The surface of the flagellar protein FliT from Alteromonadaceae that this nanobody covers is mostly helical, with a few loop residues, and mixes hydrophobic side chains with charged and polar ones. All structures and binding outcomes described here are computed, and none comes from an experiment.

The target sequence is: MKKNELNHALTPEPLRSINQEIAELLEQEDDGQKYAQLLGLVESRDNIIQSHLNALDGEPRRHFAEQELEVNNRLMEMAQSLLKSAKQDVTQFVRSQAAIKKYK

The starting nanobody is: EVQLQASGGGLVQAGGSLRLSCAASGSLALLDSVAWYRQSPGKERELVAKSTDGSTSYADSVKGRFTISNDAAKNTVDLQMNSLKPEDTAVYYCNAEPFQVFFLSPQRGDVWGQGTQVTVSS

The predicted pose of the binder on its target:
């Protein structure tokens, strides 16, 4: 079983697929050309999460949101690790994502 | 995006009651927590009451007198203030922390409502 901390029991299929693509991208060597791909994947991910939240209500919506909060924190940690190991010229990505700095 | 608007402040006699209301423009179900803060002149802003997923907490100075509650019909988080004292005089602010479930979130941080003045006369 692949160790993909971005997926959980409630992760819908489209989100699972995107999370797997993100995990693969983060494992590859990154020379800065991968940042555009990451941006596209996380944008699609956010859209899928929003659509799924809109289809839920009440306790199921809140429960899914709580799970996704933890997933997003882990994604920020994974992305921050990648940025440190690749190029230090990613200040613009970090500023536009803000999230990496805020999950201290 | 969630936006907050606080209302319900005013002038009241000691021992009286007031109900503050914090209206959310988005769904309250997307908020991790909602809180009320207050700030008296010359003092730092202090947490008064906080609600997270049905769990509530209060500052010692207001326990038993204030109640934070969720009104799903109005999509508001309210602060019922009873047995008011002159020392409760302050500007009251509501605050919310949305679930940070999106990686490309816009400018992140607490969402604050405008303050509403509560004045308790002797």
């Amino acid at each position: 079983m692949k160790k993909n901390e971005l997926n959980h029991a409630l992760t819908p299929e489209p989100l699972r697929s995107i999370n797997q693509e993100i995990a693969e991208l983060l494992e590859q060597e990154d020379d800065g050309q991968k940042y555009a791909q990451l941006l596209g994947l996380v944008e699609s991910r956010d859209n899928i999460i929003q659509s799924h939240l809109n289809a839920l209500d009440g306790e199921p919506r809140r429960h899914f949101a709580e799970q996704e909060l933890e997933v997003n924190n882990r994604l920020m940690e994974m992305a921050q690790s990648l940025l440190k190991s690749a190029k230090q010229d990613v200040t613009q990505f970090v500023r536009s994502q803000a999230a990496i700095k805020k999950y201290k | 995006e969630v936006q907050l608007q606080a209302s319900g402040g005013g002038l009241v006699q000691a021992g009286g009651s007031l109900r503050l209301s914090c209206a959310a423009s988005g769904s309250l179900a997307l908020l991790d927590s909602v809180a009320w803060y207050r700030q008296s002149p010359g003092k730092e802003r202090e947490l008064v009451a906080k609600s997270t997923d049905g769990s509530t907490s209060y500052a010692d100075s207001v326990k038993g007198r204030f109640t934070i509650s969720n009104d799903a019909a109005k999509n508001t988080v309210d602060l019922q203030m009873n047995s008011l004292k002159p020392e409760d005089t302050a500007v009251y602010y509501c605050n919310a922390e949305p679930f940070q479930v999106f990686f490309l979130s816009p400018q992140r941080g607490d969402v604050w409502g405008q303050g509403t003045q509560v004045t308790v006369s002797s």

Substitutions are always in the binder, and each variant is built on and compared with the incumbent, the best design so far.

Leu28Tyr/Ser105Thr, spanning CDR1 and CDR3, gives a predicted gain and becomes the incumbent. The starting nanobody cannot be placed reliably on FliT, whereas Tyr28 now makes a backbone hydrogen bond with target Gln50 and Thr105 grazes target Asp46. Neither substitution can be credited separately.

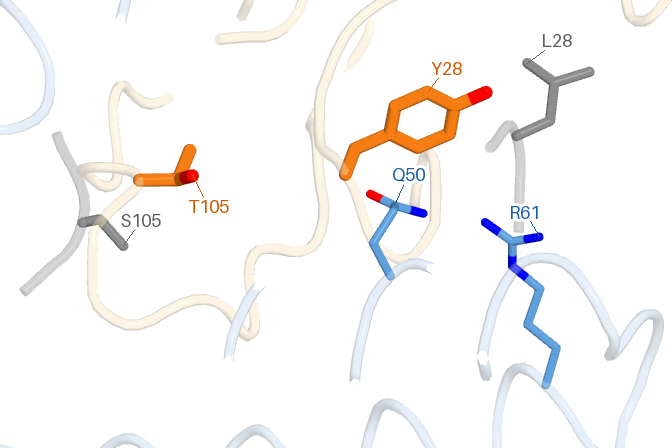
Leu28Tyr/Ser105Thr is shown near target Gln50 and Arg61, the old binder overlaid on the new pose, with old side chains gray, new ones orange and target residues blue. These views use one predicted model apiece and draw its polar contacts as dashes; some don't hold up in repeat predictions, and the text doesn't count them.

Thr105Arg, in CDR3, scores below the incumbent. The light contact with target Asp46 gives way to an uncertain pose. Arginine might seem a natural partner for that carboxylate, but its long side chain may not fit here.

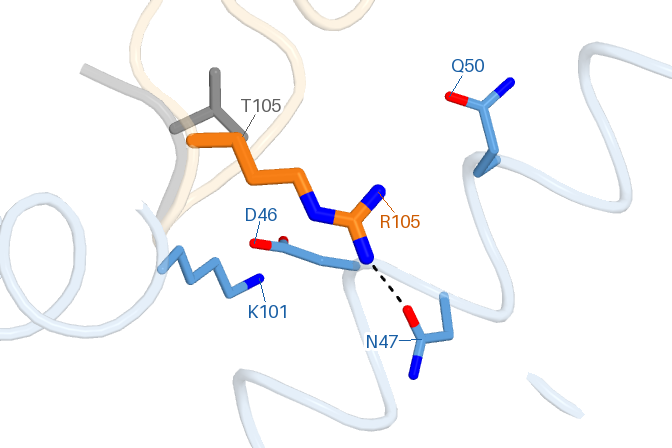
Thr105Arg is shown with target Asp46, Asn47, Gln50 and Lys101.

Phe103Pro, also in CDR3, brings a large predicted loss. Phe103 rests against target Val42, Leu75, Met76 and Val94, with a backbone hydrogen bond to Asp46, while the variant has no dependable pose. Proline lacks both the aromatic ring and the backbone amide hydrogen, and either could matter.

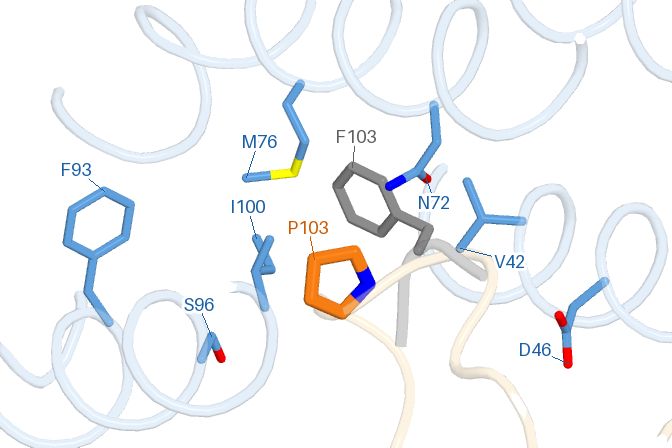
Phe103Pro appears with target Val42, Asp46, Met76 and Phe93.

Asp53Ile, in CDR2, is computed to be unfavorable. Asp53 has no persistent target partner in the incumbent, so lost contacts do not explain why the pose becomes uncertain.

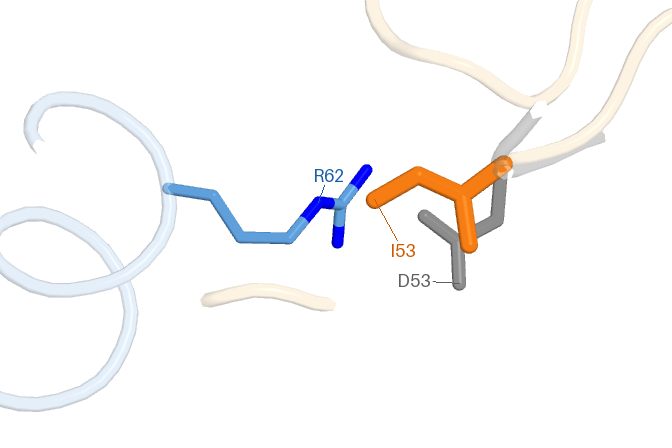
Asp53Ile is overlaid on the earlier pose, near target Arg62.

Leu30Ile/Phe103Ile is a much poorer predicted binder. Leu30 in CDR1 had lain against target Arg61, Arg62 and Ala65, and Phe103 against the hydrophobic patch around Met76, but no reliable complex remains. Isoleucine preserves hydrophobicity, which suggests that shape matters at one or both sites.

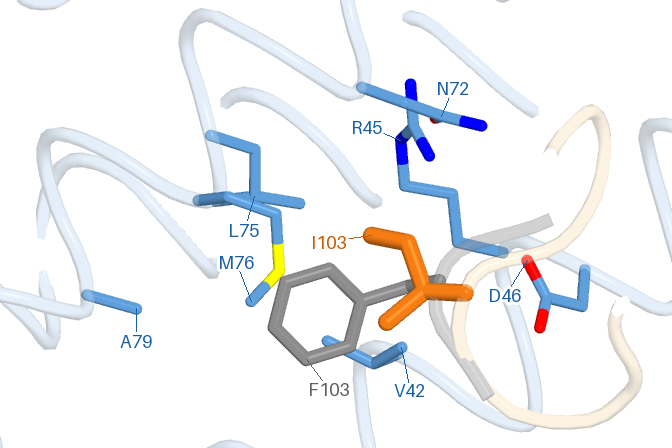
Phe103Ile is drawn with target Val42, Asp46, Leu75 and Met76.

Gln107Asn, in CDR3, is predicted to be beneficial and is carried forward. Neither amide holds a steady target contact, but the pose shifts. Binder Tyr28 settles against target Arg61 and Ala65, and binder Leu30 against Glu66. Meanwhile, binder Ala29 loses its backbone hydrogen bond to target Arg61, and binder Leu104 leaves target Leu39. The benefit of the shorter side chain therefore appears indirect.

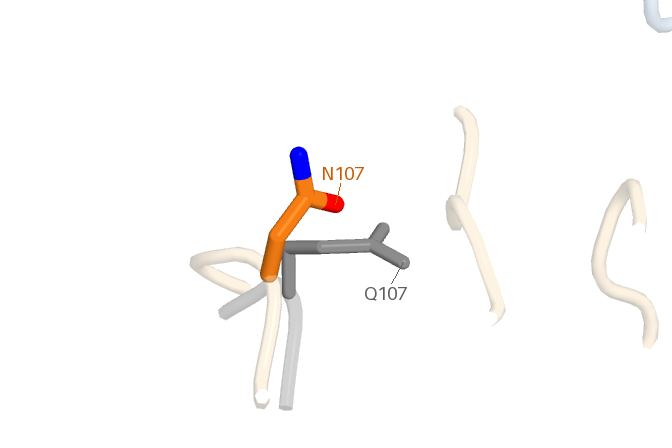
Gln107Asn is shown with no target residue near enough to draw.

Phe99Tyr, in CDR3, is predicted to be strongly deleterious. Tyr99 reaches target Leu69, where phenylalanine had no lasting contact, and binder Phe103 gains target Val94. However, the pose moves, separating binder Tyr28 from target Arg61 and Ala65, and binder Leu30 from Leu69. The lost CDR1 packing plausibly outweighs the additions.

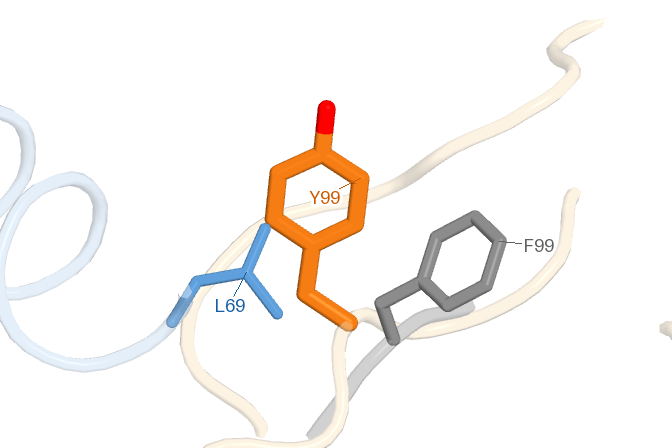
Phe99Tyr is shown beside target Leu69.

Val101Ile/Phe103Pro scores far below the incumbent. Val101, in CDR3, had nestled against target Ala65, Glu68 and Leu69, and the variant cannot be positioned with confidence. Proline at 103 was already damaging alone, so little can be inferred about Ile101.

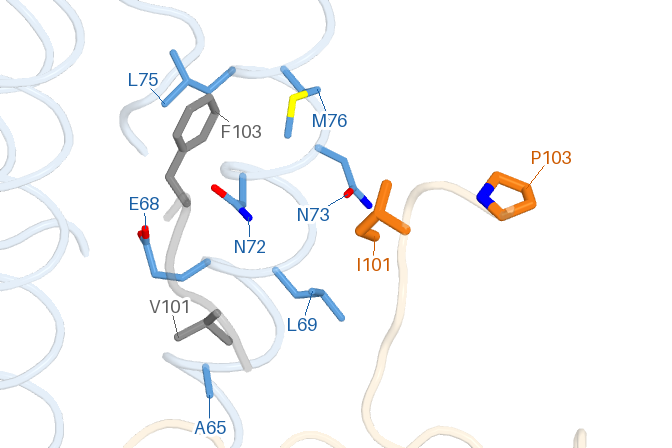
Val101Ile/Phe103Pro is overlaid on the earlier pose, with target Ala65, Leu69, Leu75 and Met76.

Phe103Leu produces a large predicted loss. Leucine retains target Val42, Asn72, Leu75 and Met76 and the backbone hydrogen bond to Asp46, but no longer reaches Leu83. New contacts from binder Glu97 to target Tyr103 and binder Phe99 to target Ile100 do not compensate. The broad aromatic ring probably fills this patch more completely.

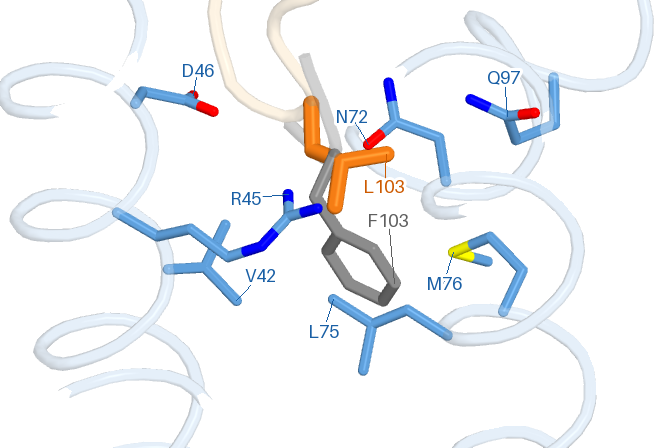
Phe103Leu appears with target Val42, Asp46, Asn72, Leu75 and Met76.

Val101Tyr/Leu104Trp, within CDR3, is computed to be highly unfavorable. Leu104 had covered target Val42 and Glu43, with a backbone hydrogen bond to Asp46. With both side chains enlarged, no credible pose emerges, perhaps because the loop is crowded off the helices.

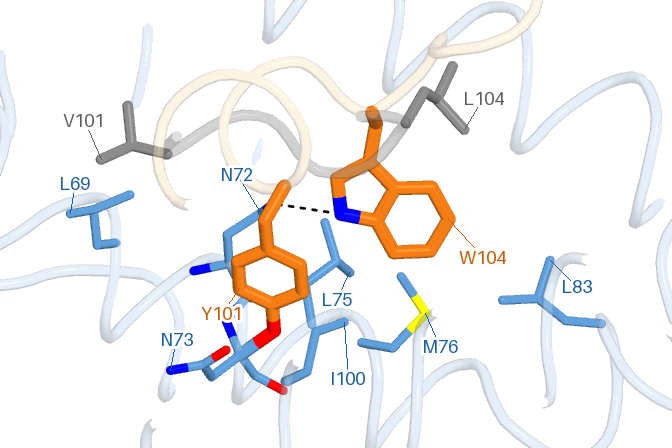
Val101Tyr/Leu104Trp is drawn with target Leu69, Asn72, Met76 and Leu83.

Val101Tyr/Phe103Trp is a far poorer predicted binder. The packing of valine around target Ala65 and phenylalanine around target Met76 yields to an unresolved placement. Excess bulk is again a reasonable explanation, although Tyr101, common to both variants, is not tested alone.

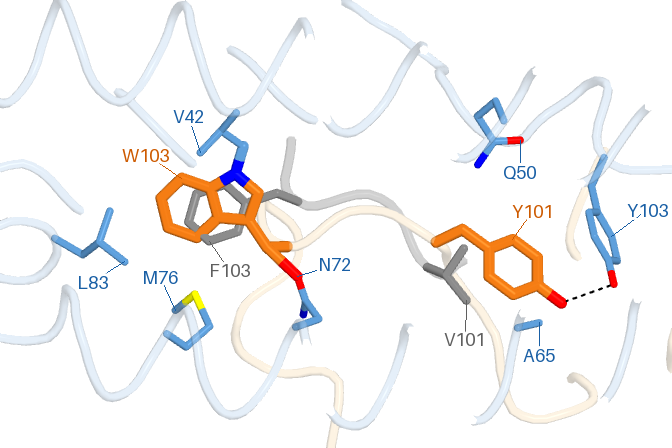
Val101Tyr/Phe103Trp is shown with target Val42, Ala65, Asn72 and Met76.

Leu30Pro/Phe103Val incurs a large predicted loss. Leu30 had spanned target Arg62, Ala65, Glu66 and Leu69, and the new complex is too uncertain to assign contacts. Proline may distort CDR1, and valine may underfill the space left by the ring.

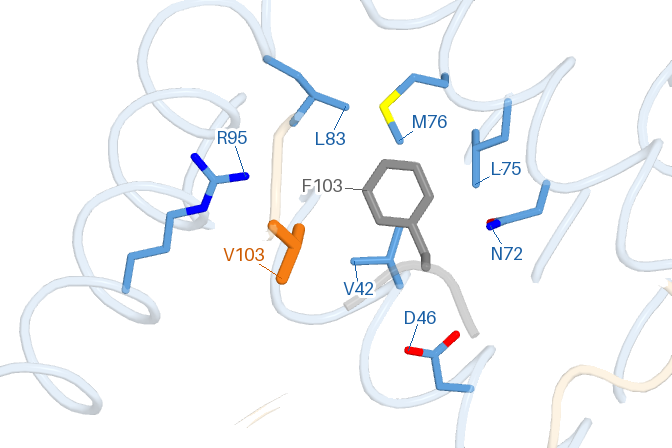
Phe103Val is overlaid on the earlier pose, with target Val42, Leu75, Met76 and Leu83.

Ser33Asp, in CDR1, scores above the incumbent and replaces it. Serine had no stable partner, and aspartate only brushes target Lys102. Elsewhere, binder Asp53 gains a salt bridge to that lysine, binder Leu31 a backbone hydrogen bond to target Arg62, and binder Glu97 a hydrogen bond to target Ser96. Added negative charge near the lysine may help organize this polar network.

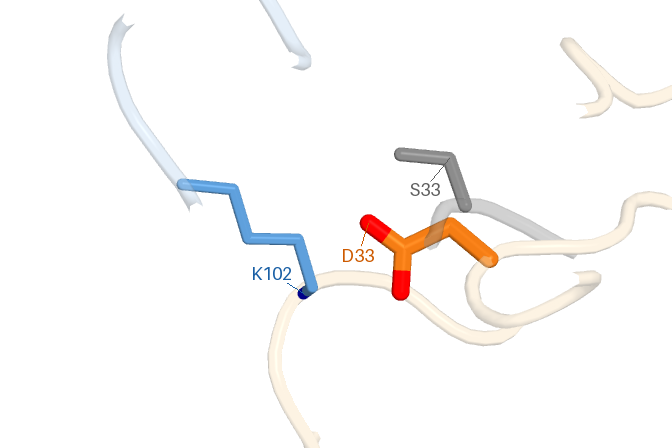
Ser33Asp is shown beside target Lys102.

Phe99Tyr, repeated on this incumbent, is predicted to be deleterious. Phe99 now lies among target Leu69, Ala98, Ala99 and Tyr103, of which tyrosine keeps only Leu69. Binder Leu30, Leu31 and Asp53 also lose their respective links to target Tyr103, Arg62 and Lys102. In both backgrounds, the added hydroxyl seems to disturb the seating of other loops.

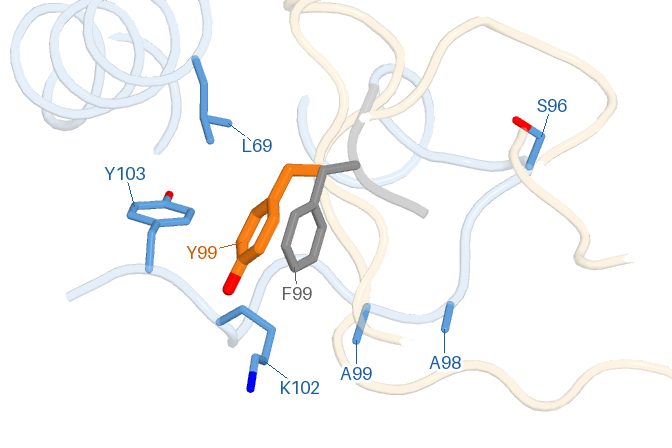
Phe99Tyr appears with target Leu69, Ala98, Ala99 and Tyr103.

Phe102Leu, in CDR3, is predicted to be neutral and is not retained. Leucine keeps target Asp46, Ile49 and Gln50 but cedes Leu53 to binder Val101. Binder Asp32 gains a salt bridge to target Arg62 and a hydrogen bond to target Tyr103, while binder Asp53 loses its salt bridge. An aliphatic side chain apparently suffices here.

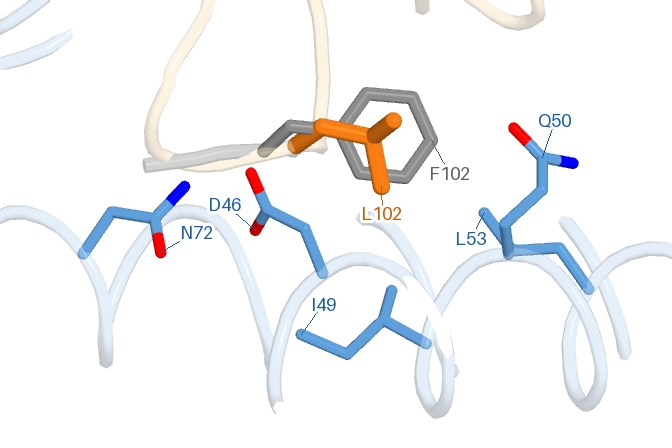
Phe102Leu is drawn with target Asp46, Ile49, Gln50 and Leu53.

Thr52His, in CDR2, scores about level with the incumbent, which stays. Neither residue engages the target steadily. The bridge from binder Asp53 to target Lys102 again disappears without evident cost, suggesting that it is dispensable.

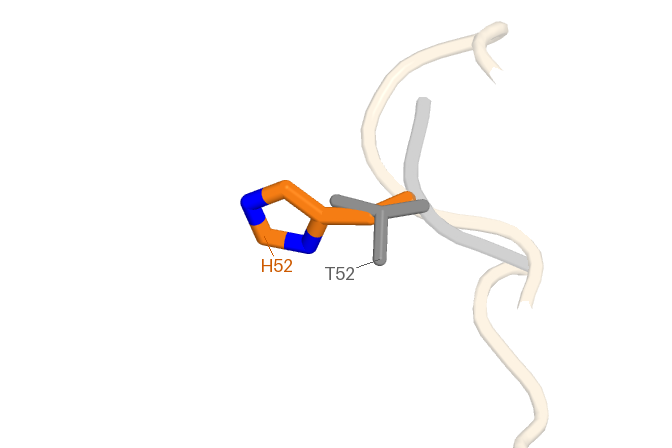
Thr52His is shown with no target residue within drawing distance.

Phe102His is computed to be strongly unfavorable. The phenyl ring had lain along target Asp46, Ile49, Gln50 and Leu53, whereas histidine leaves the pose undetermined. Since leucine is tolerated, hydrophobicity probably counts for more than aromaticity at this position.

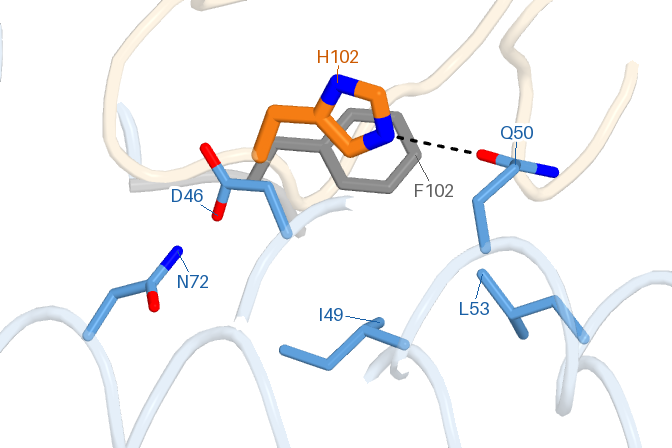
Phe102His appears with target Asp46, Ile49, Gln50 and Leu53.

Glu97Asp/Phe102Leu, both in CDR3, gives a large predicted loss. Glu97 had donated its reach to a hydrogen bond with target Ser96, and the variant has no trustworthy placement. Because Phe102Leu alone is neutral, the shorter acid is the likely cause, by itself or in combination with leucine.

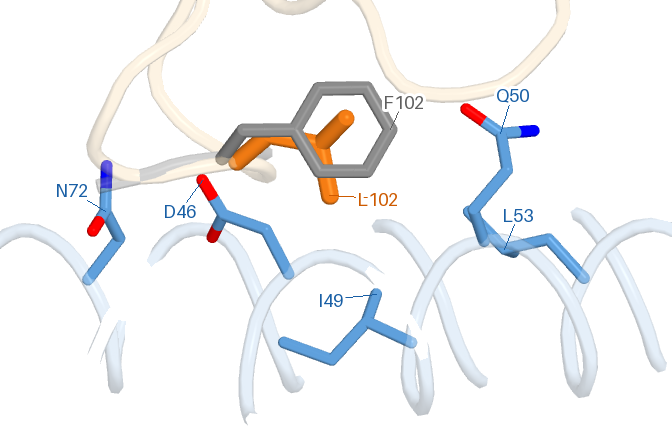
Phe102Leu is shown with target Ile49, Gln50, Leu53 and Asn72.

Tyr28Arg/Asp32Ser, in CDR1, is a much poorer predicted binder. Tyr28 had leaned on target Leu53, Arg61 and Ala65, and binder Asp32 had formed a salt bridge with target Lys102. The pose is now uncertain, possibly because adding a positive charge and removing a negative one both suit this basic surface badly, although their effects cannot be separated.

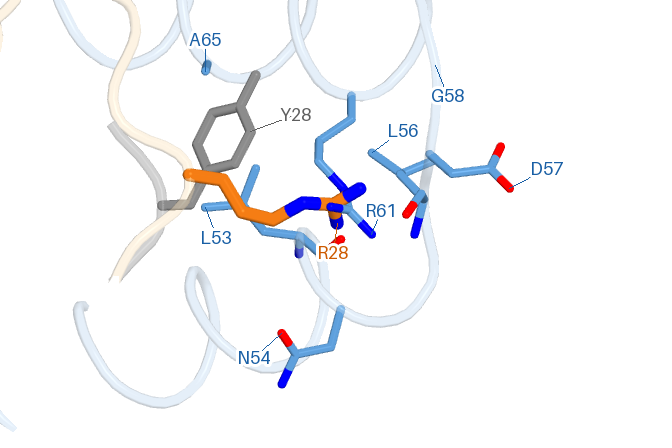
Tyr28Arg is overlaid on the earlier pose, with target Leu53, Arg61 and Ala65.

The best design overall is Leu28Tyr/Ser33Asp/Ser105Thr/Gln107Asn, a far better predicted binder than the starting nanobody, with a confidently modelled interface. Its sequence is: EVQLQASGGGLVQAGGSLRLSCAASGSYALLDDVAWYRQSPGKERELVAKSTDGSTSYADSVKGRFTISNDAAKNTVDLQMNSLKPEDTAVYYCNAEPFQVFFLTPNRGDVWGQGTQVTVSS

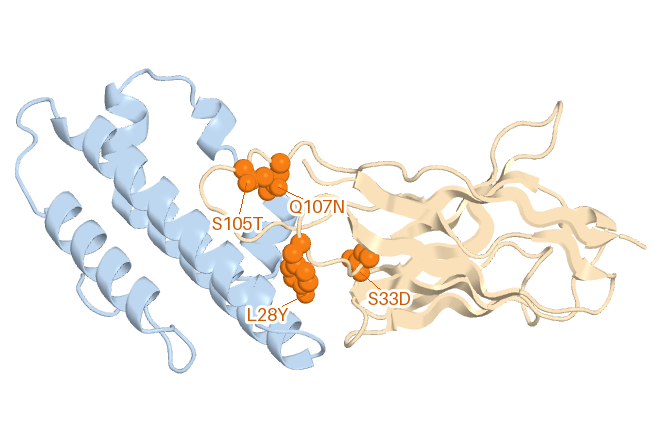
The whole final complex is shown with the target pale blue, the binder pale orange and side chains that differ from the start as orange spheres.

Against this face of FliT, the predictions favor a hydrophobic CDR3 with closely fitted side chains. Binder position 103 prefers phenylalanine, set against target Val42, Leu75, Met76 and Phe93. Position 102 accepts phenylalanine or leucine beside target Ile49, and position 99 prefers phenylalanine to tyrosine. Binder Val101 and Leu104 extend this core, which is secured by backbone hydrogen bonds from positions 103 and 104 to target Asp46 and from 101 to target Asn72.

Around the core, the favored design places binder Tyr28 and Leu30 along the target helix bearing Arg61 and Ala65, aspartates at 32, 33 and 53 near target Lys102, and binder Glu97 and Asn107 at target Ser96. The predictions argue against proline or aliphatic residues at binder position 103, histidine at 102, arginine at 105 and isoleucine at 53. On the weaker evidence of paired substitutions, they also discourage enlarging 101 and 104, shortening 97 and making CDR1 more positive.